# Side-chain substitutions in a minibinder against a streptococcal DUF5085 protein

Target, a DUF5085 domain-containing protein from Streptococcus: MHQTIGERQTLQYNNVISTFFEVQPNQISQTFESFLTTIFDAHYSANGPFFYCINSDVSGDGNILLQTFLPVKEDHINELPSDYIYQTYFQVLNMVAVRAFGDSEVVISESFQHLFHYINKFQLKVRTPVFYLVTVDESDIYTDLLVGVGSD

Starting design, a 77-residue minibinder: MRNLRLLFPMMYTIEEGDETYYVLRMVYEDEDGNVVVYRYIYVPDDDEPVVIIIKVYDKNGKLKKAEKIELRRRRRR

The two are predicted to dock like this:
Amino acid sequence: MHQTIGERQTLQYNNVISTFFEVQPNQISQTFESFLTTIFDAHYSANGPFFYCINSDVSGDGNILLQTFLPVKEDHINELPSDYIYQTYFQVLNMVAVRAFGDSEVVISESFQHLFHYINKFQLKVRTPVFYLVTVDESDIYTDLLVGVGSD
Amino acid sequence: MRNLRLLFPMMYTIEEGDETYYVLRMVYEDEDGNVVVYRYIYVPDDDEPVVIIIKVYDKNGKLKKAEKIELRRRRRR
Repeated sequence: MHQTIGERQTLQYNNVISTFFEVQPNQISQTFESFLTTIFDAHYSANGPFFYCINSDVSGDGNILLQTFLPVKEDHINELPSDYIYQTYFQVLNMVAVRAFGDSEVVISESFQHLFHYINKFQLKVRTPVFYLVTVDESDIYTDLLVGVGSD
Repeated sequence: MRNLRLLFPMMYTIEEGDETYYVLRMVYEDEDGNVVVYRYIYVPDDDEPVVIIIKVYDKNGKLKKAEKIELRRRRRR
């Protein structure tokens, strides 16, 4: 794959709804569906891409801490579960990023390893989890992998 | 392990004294529903790991196996 790493990237959106899930790794896909259904049933409208990150190592009982995000058009909080978080804006600066063409395991893995080896080669410090930002354009699916890094 | 399906990867850095280590974590599911976690530990600017840690959890989340492989940078003659 001939992918250029983007430097000095920013992840920034207004009106972001998010929450945390403690789940088994094989429950990730159904967790995404549950998250989005909850938001849309509360009558929010998407105003940006769905994205997520994994915030923890695998625990002793096999669970991970997953955080999911959706930018929405609405600028208020209504009728969401109490553990849902609303942020007027979400921002992560100074990121390195790579775009995966698709959402398959193989493509994501290749892009992730490319990003990892870039970070290692240039001795950057990982400051955030890796964010996965899913974009659908007509029939094409893209997954952007972004991670905040420390500069000197 | 005949077939492993990747569930997700992770990356992070570890600071130890003056040294930074880079960790690539690959989480897989095997044919029996076990979760198999590989951690590859690298020194900076090196494309080969110096340590590999492998943990296998059964479908109930119980640790079944843990293994640590220390790799050497020098080759045998």

The site includes a helical face of the target running from E105 to N120, the following loop through V126, and a patch around P25, I54, D57 and I64. The binder meets it with strands and a connecting loop. All structures and all effects of sequence changes are inferred by computation, not measured. Each candidate is built from the best design so far, called the template, and compared with it. Substitutions always refer to the binder.

## The first strand and the loops

Introduced into the starting design, L4N and R5N are a large predicted setback for binding. Binder position 4, in a loop, has no stable target contact with either side chain, and position 5, on the first strand, only grazes target E105. Binder L6 stops resting against E105. Removing a positive charge near that glutamate may contribute, but the substitutions are not tested separately.

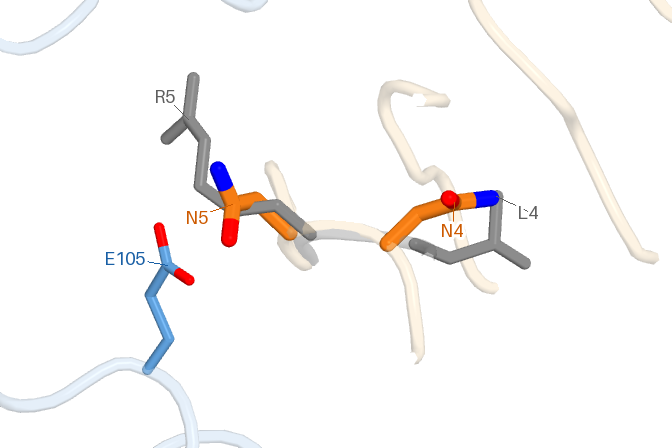
R5N and L4N near target E105, with old side chains in gray, new ones in orange and target residues in blue. Only one of the repeated predictions is pictured each time, with dashes for its possible hydrogen bonds; the text goes by what most predictions agree on, which may be fewer bonds.

D18G, V43P, P44A and D45G together are expected to strengthen the complex. Binder position 18 stays clear of the target, 43 still brushes target N120, and 44 still lies against target Q123. G45 keeps the hydrogen bonds to N120, which need only its backbone. Elsewhere, binder M11 trades target V126 for V147, and binder E15 loses its salt bridge to target K125. These contacts do not explain the gain, and all four substitutions enter the template as a group.

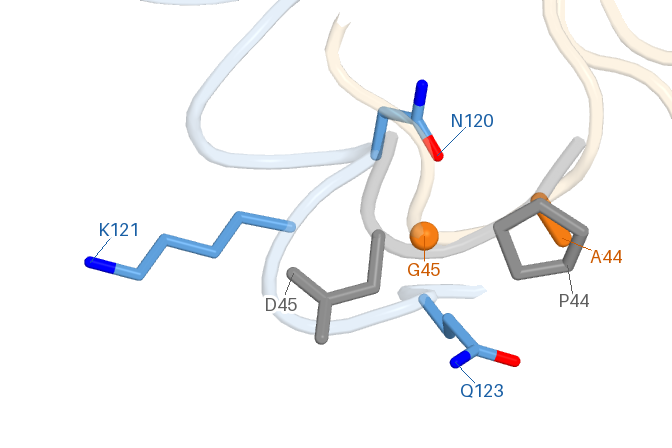
D45G and P44A beside target N120, K121 and Q123.

Once P9I and M10W are introduced on the first strand, the predicted interaction weakens sharply. Binder P9 sits against target I108 and F112, with a backbone hydrogen bond to target Y132; isoleucine keeps F112 and picks up S109 but loses the rest. Tryptophan at 10 leaves target I54 and S56 for D57. The larger side chains may be unable to settle into this largely hydrophobic stretch.

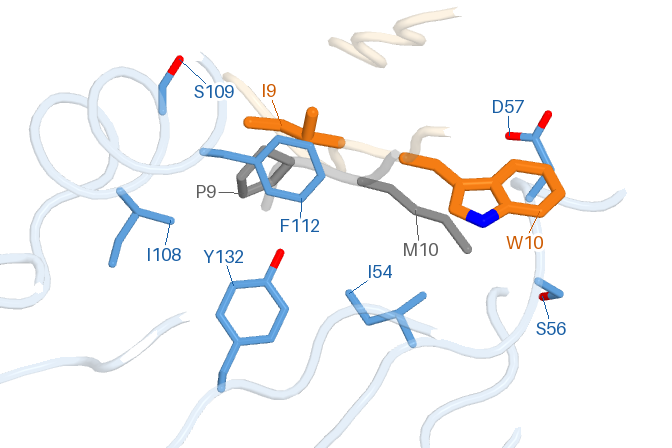
P9I and M10W among target I54, D57, I108, F112 and Y132.

## Around target residues 57 to 62 and the helical face

In this binder, Y57R is predicted to be roughly neutral for binding. On the fourth strand, the tyrosine touches target V58, whereas arginine reaches G60. Binder E15 regains its salt bridge to target K125, while binder P9 loses its hydrogen bond to target Y132. The gains and losses may cancel, and the template keeps its tyrosine.

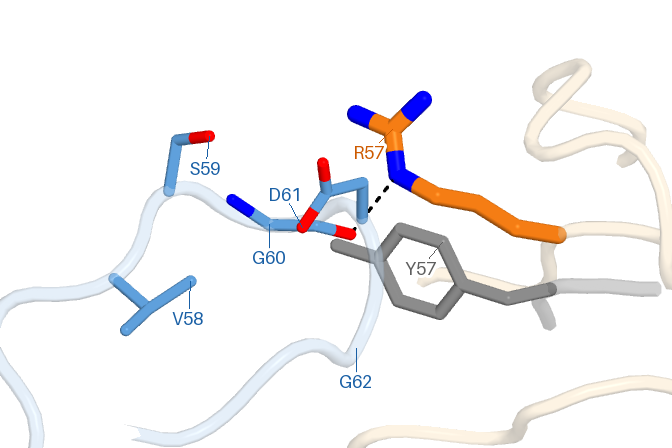
Y57R beside target residues V58 through G62.

Note: L6R is expected to weaken the complex greatly. The first-strand leucine lies against target E105 and S109, and its backbone hydrogen-bonds to E105. With arginine, no reliable binding arrangement emerges. A positive charge might seem suited to a neighboring glutamate, but the position appears to favor a compact nonpolar shape.

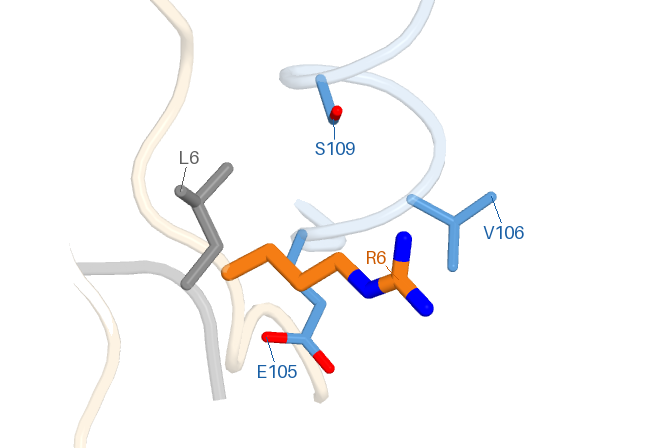
L6R, overlaid on the template's pose, near target E105, V106 and S109.

With R39H and Y57W in place, the modelled interaction strengthens. On the third strand, histidine gives up the arginine's salt bridge to target D57 and has no lasting contact of its own. Tryptophan at binder position 57 moves from target V58 to lie against G62 and hydrogen-bond to the backbone of G60. Glycines leave the backbone accessible, which plausibly suits a flat ring bearing an NH donor. Both substitutions join the template.

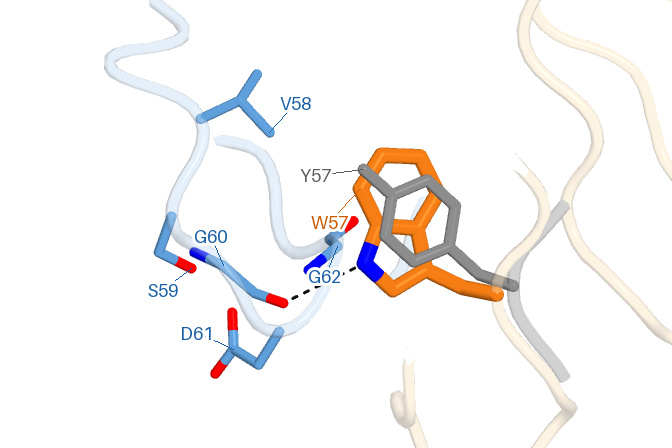
Y57W beside target V58, G60 and G62.

Introduced together, M11I and L24Y are a major predicted setback. Isoleucine at 11 retains target F112, F116 and I119 but lacks methionine's contacts with L115, V130 and V147. On the second strand, tyrosine keeps the leucine's neighbors, target F112, Q113 and F116, and adds a hydrogen bond to Q113. Binder G45 loses its backbone-to-backbone bond with target N120. The new polar contact apparently cannot offset a poorer fit along the helix.

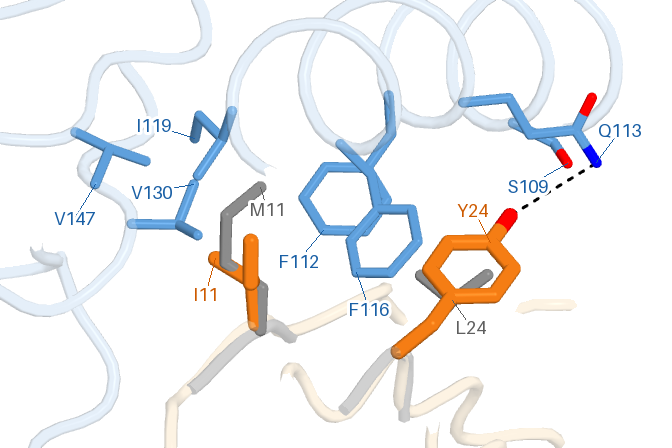
M11I and L24Y against target F112, Q113, F116, I119, V130 and V147.

The reversal H39R is expected to weaken the complex substantially. Arginine restores the salt bridge to target D57, where histidine makes no persistent contact, so the contacts do not account for the loss. Because this substitution stands alone, it shows that the predictions prefer histidine in this template and that an extra salt bridge need not help.

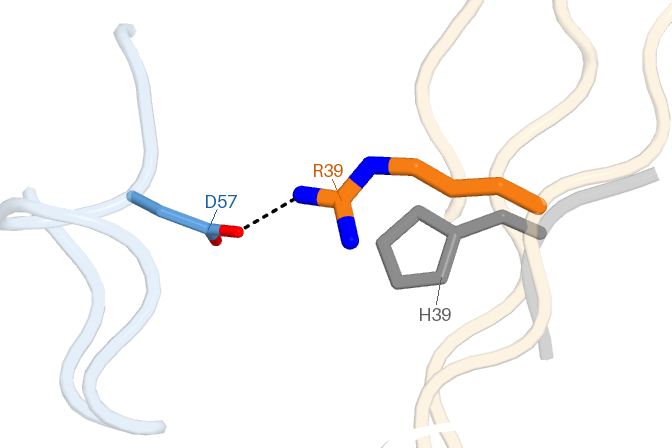
H39R next to target D57.

## The rim and the patch around target P25

Once L4A, V23N, P43N and G61E are introduced, the predicted interaction weakens drastically. The original residues touch the target only lightly: binder L4 at E105, V23 at F116, P43 at N120, and G61 around Q24 and D61. The candidate has no dependable bound pose. Glutamate near target D61 could be repelled, and asparagine could destabilize the binder's strands, but no single cause is isolated.

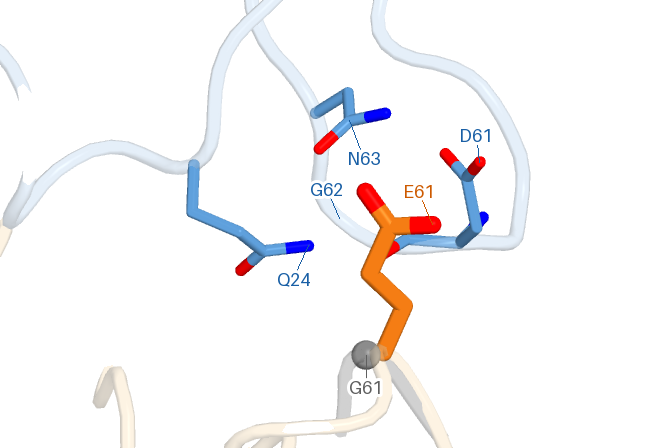
G61E, overlaid on the template's pose, near target Q24, D61, G62 and N63.

Taken together, L6F, R25F, E29Q and G45E are a large setback for predicted binding. Phenylalanine at 6 adds target I108 but loses the backbone bond to E105, and binder P9 loses I108. On the second strand, F25 gains contact with target D57 and V58, while Q29 gives up the glutamate's hydrogen bond to target N26. Binder E45 keeps the bonds to target N120 and adds one to Q123. The added contacts bring no net benefit, and the loss cannot be assigned to one position.

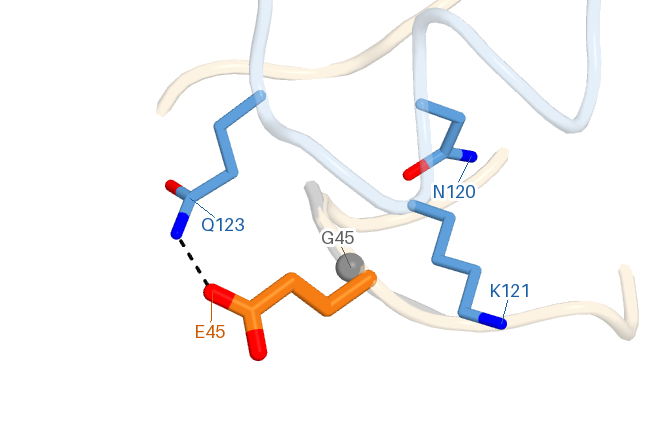
G45E beside target N120, K121 and Q123.

F8M, V27F, D46T and W57G are expected to leave the complex about as strong as before. Methionine at 8 keeps target P25, I54 and I64 but loses I28, while phenylalanine at 27 adds I64 to its contact with P25. Threonine at 46 preserves the backbone bond to target N120, and glycine at 57 abandons target G60 and G62. Binder L6 also loses its bond to target E105. Tryptophan is dispensable in this combination, perhaps because F27 compensates. The template is retained.

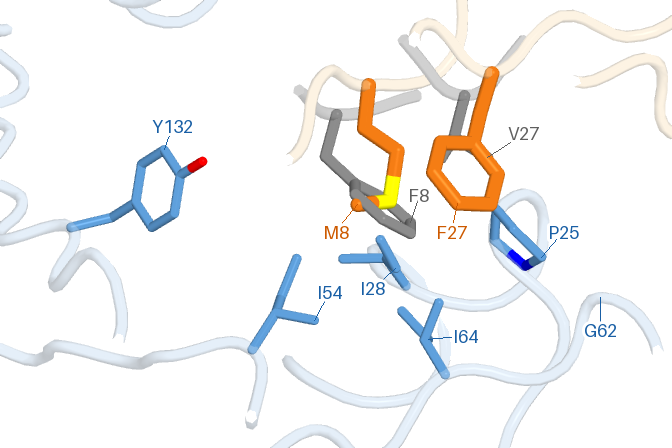
F8M and V27F around target P25, I28, I54 and I64.

## Facing target E105 and S109

When R5F and L6I are introduced, the modelled interaction weakens markedly. Phenylalanine at 5 only skims target E105, against which the arginine rests. Isoleucine at 6 keeps the backbone bond to E105 but loses leucine's side-chain fit against E105 and S109. Lost charge, branching close to the backbone, or both could be responsible.

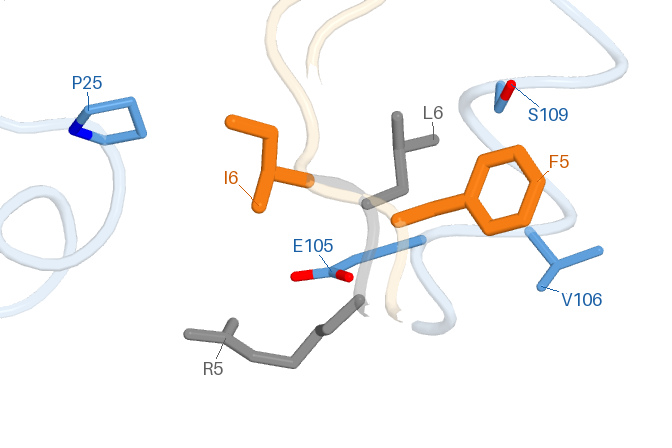
L6I and R5F near target P25, E105, V106 and S109.

On its own, L6V is a predicted setback for binding. The shorter side chain still meets target S109, but position 6 loses both its packing and its backbone bond with target E105. Binder R5 gains a salt bridge to E105 without rescuing the candidate. Valine seems too short to take leucine's place.

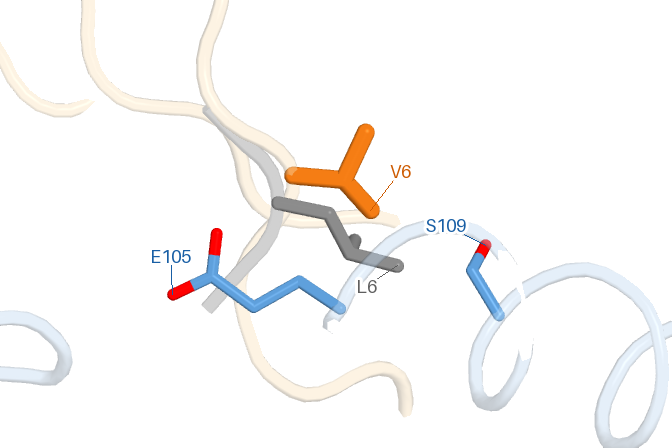
L6V beside target E105 and S109.

Note: L6M is expected to weaken the complex. Methionine preserves all of leucine's contacts and also reaches target I108, while binder P9 loses its contact with that residue. The contacts explain little here, though the longer, more flexible chain may crowd the proline. Across the variants at position 6, leucine's particular shape appears to matter beyond its hydrophobicity.

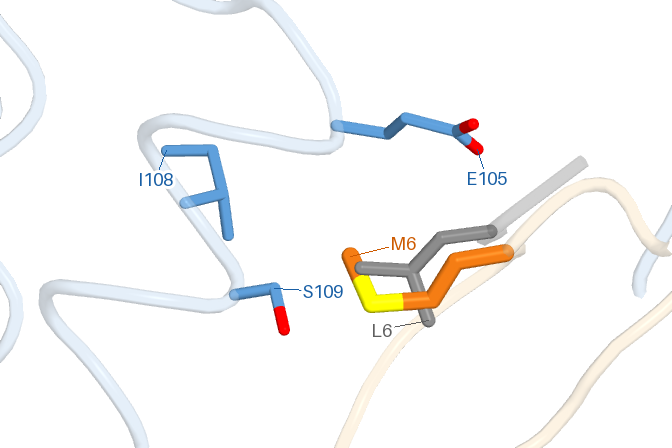
L6M beside target E105, I108 and S109.

## Target F112 through V126

Once T13Q is introduced, the predicted interaction strengthens. The first-strand threonine simply rests against target V126. Glutamine keeps that contact and adds a hydrogen bond to the V126 backbone, plausibly because its longer side chain brings an amide within reach. Binder Y22 also gains contact with V126, while binder M11 loses target L115. Q13 is carried into the template.

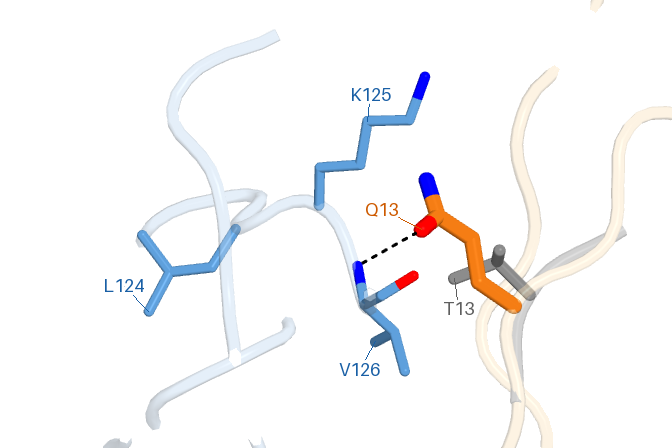
T13Q beside target L124, K125 and V126.

Introduced into this template, M11L is a setback for predicted binding. Leucine keeps target F112 and F116 but exchanges I119 for V126. Nearby, binder Y22 loses its hydrogen bond to target Q123, L24 loses target Q113, and Y42 loses target H117. Unbranched methionine may fit this hydrophobic pocket in a way that lets the adjacent strands sit closer.

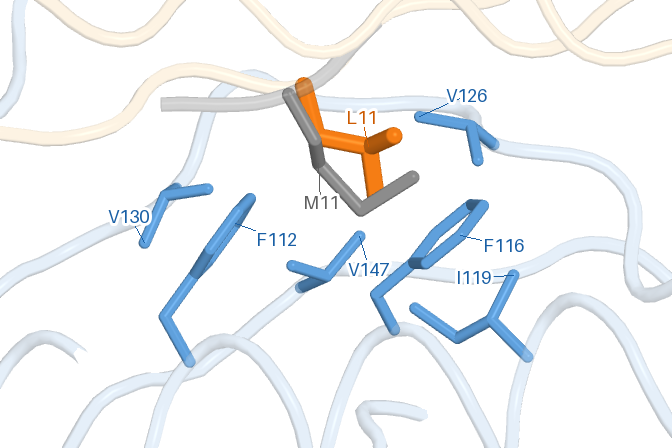
M11L among target F112, F116, I119, V126, V130 and V147.

M11L combined with H39R is expected to weaken the complex severely. Leucine now meets only target F112 and F116, and binder Y22, L24 and Y42 suffer the same losses as before. Arginine at 39 merely brushes target D57. The drop exceeds that from M11L alone, consistent with the earlier predicted cost of H39R.

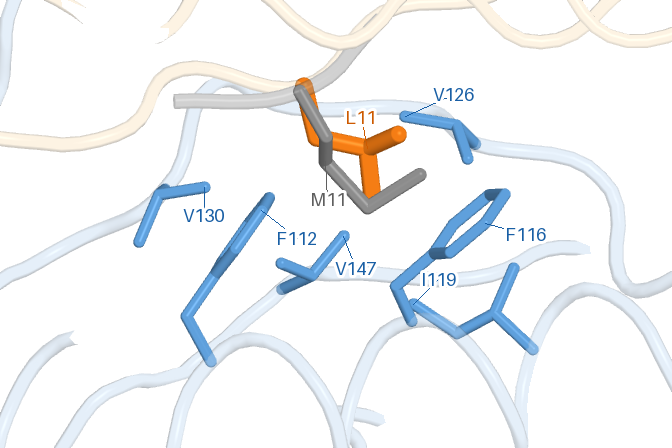
M11L in the double substitution, among target F112, F116, I119 and V126.

After Y22W, L24V, M26I and G45D are introduced, the modelled interaction weakens greatly, and no credible pose remains. In the template, binder Y22 lies along target F116, I119, N120, Q123 and V126 and hydrogen-bonds to the backbone of Q123 and L124. Tryptophan is bulkier and lacks that hydroxyl, while valine shortens the reach of position 24 toward target F112 and F116. Binder M26 has only slight contact, and G45 bonds through its backbone. The changes at 22 and 24 are plausible causes, though neither is isolated.

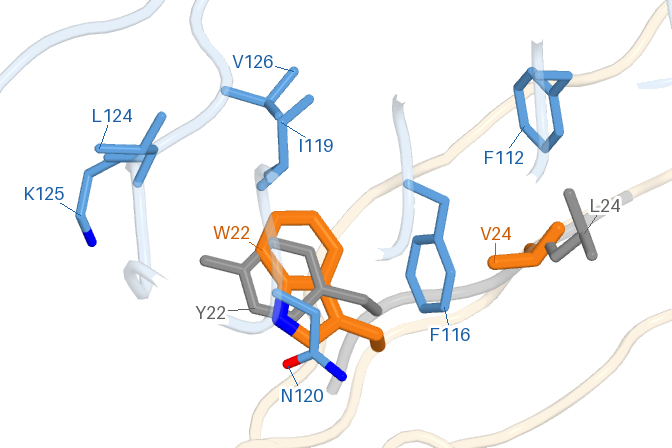
Y22W and L24V, overlaid on the template's pose, near target F112, F116, N120 and L124.

## The whole interface

The best design carries T13Q, D18G, R39H, V43P, P44A, D45G and Y57W. It has a confidently modelled interface and is predicted to bind far better than the starting design.

Final sequence: MRNLRLLFPMMYQIEEGGETYYVLRMVYEDEDGNVVVYHYIYPAGDDEPVVIIIKVWDKNGKLKKAEKIELRRRRRR

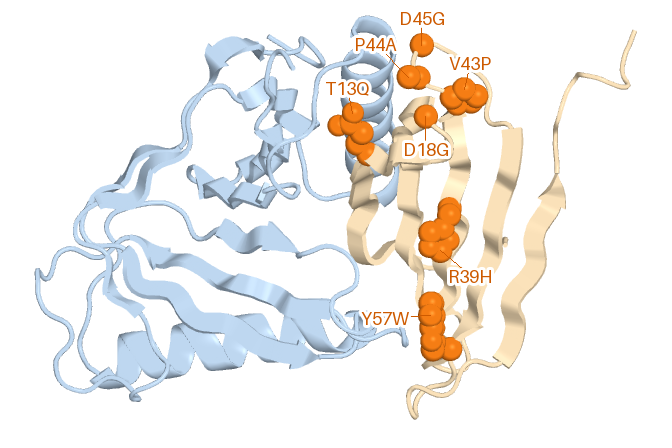
The final complex, with the target in pale blue, the binder in pale orange and side chains that differ from the start as orange spheres.

The predictions favor a closely fitted nonpolar surface along the target's helix: leucine at binder position 6 against E105 and S109, and methionine at 11 against F112, F116 and I119. Binder P9, L24 and Y22 also line this face and are reasonable to keep, although they are changed only in groups. The target patch at P25, I54 and I64 takes hydrophobic side chains, supplied by binder F8, M10 and V27.

Toward the edge, the predictions favor hydrogen bonds to the target's backbone, with the clearest evidence for binder Q13 at target V126. Binder Y22 and the loop at 45 and 46 add bonds at target Q123, L124 and N120. Histidine is preferred at binder position 39, while 57 tolerates several kinds of side chain. The changes to avoid are arginine at 6 or 39, resizing L6 or branching M11, and adding contacts at the expense of the existing fit.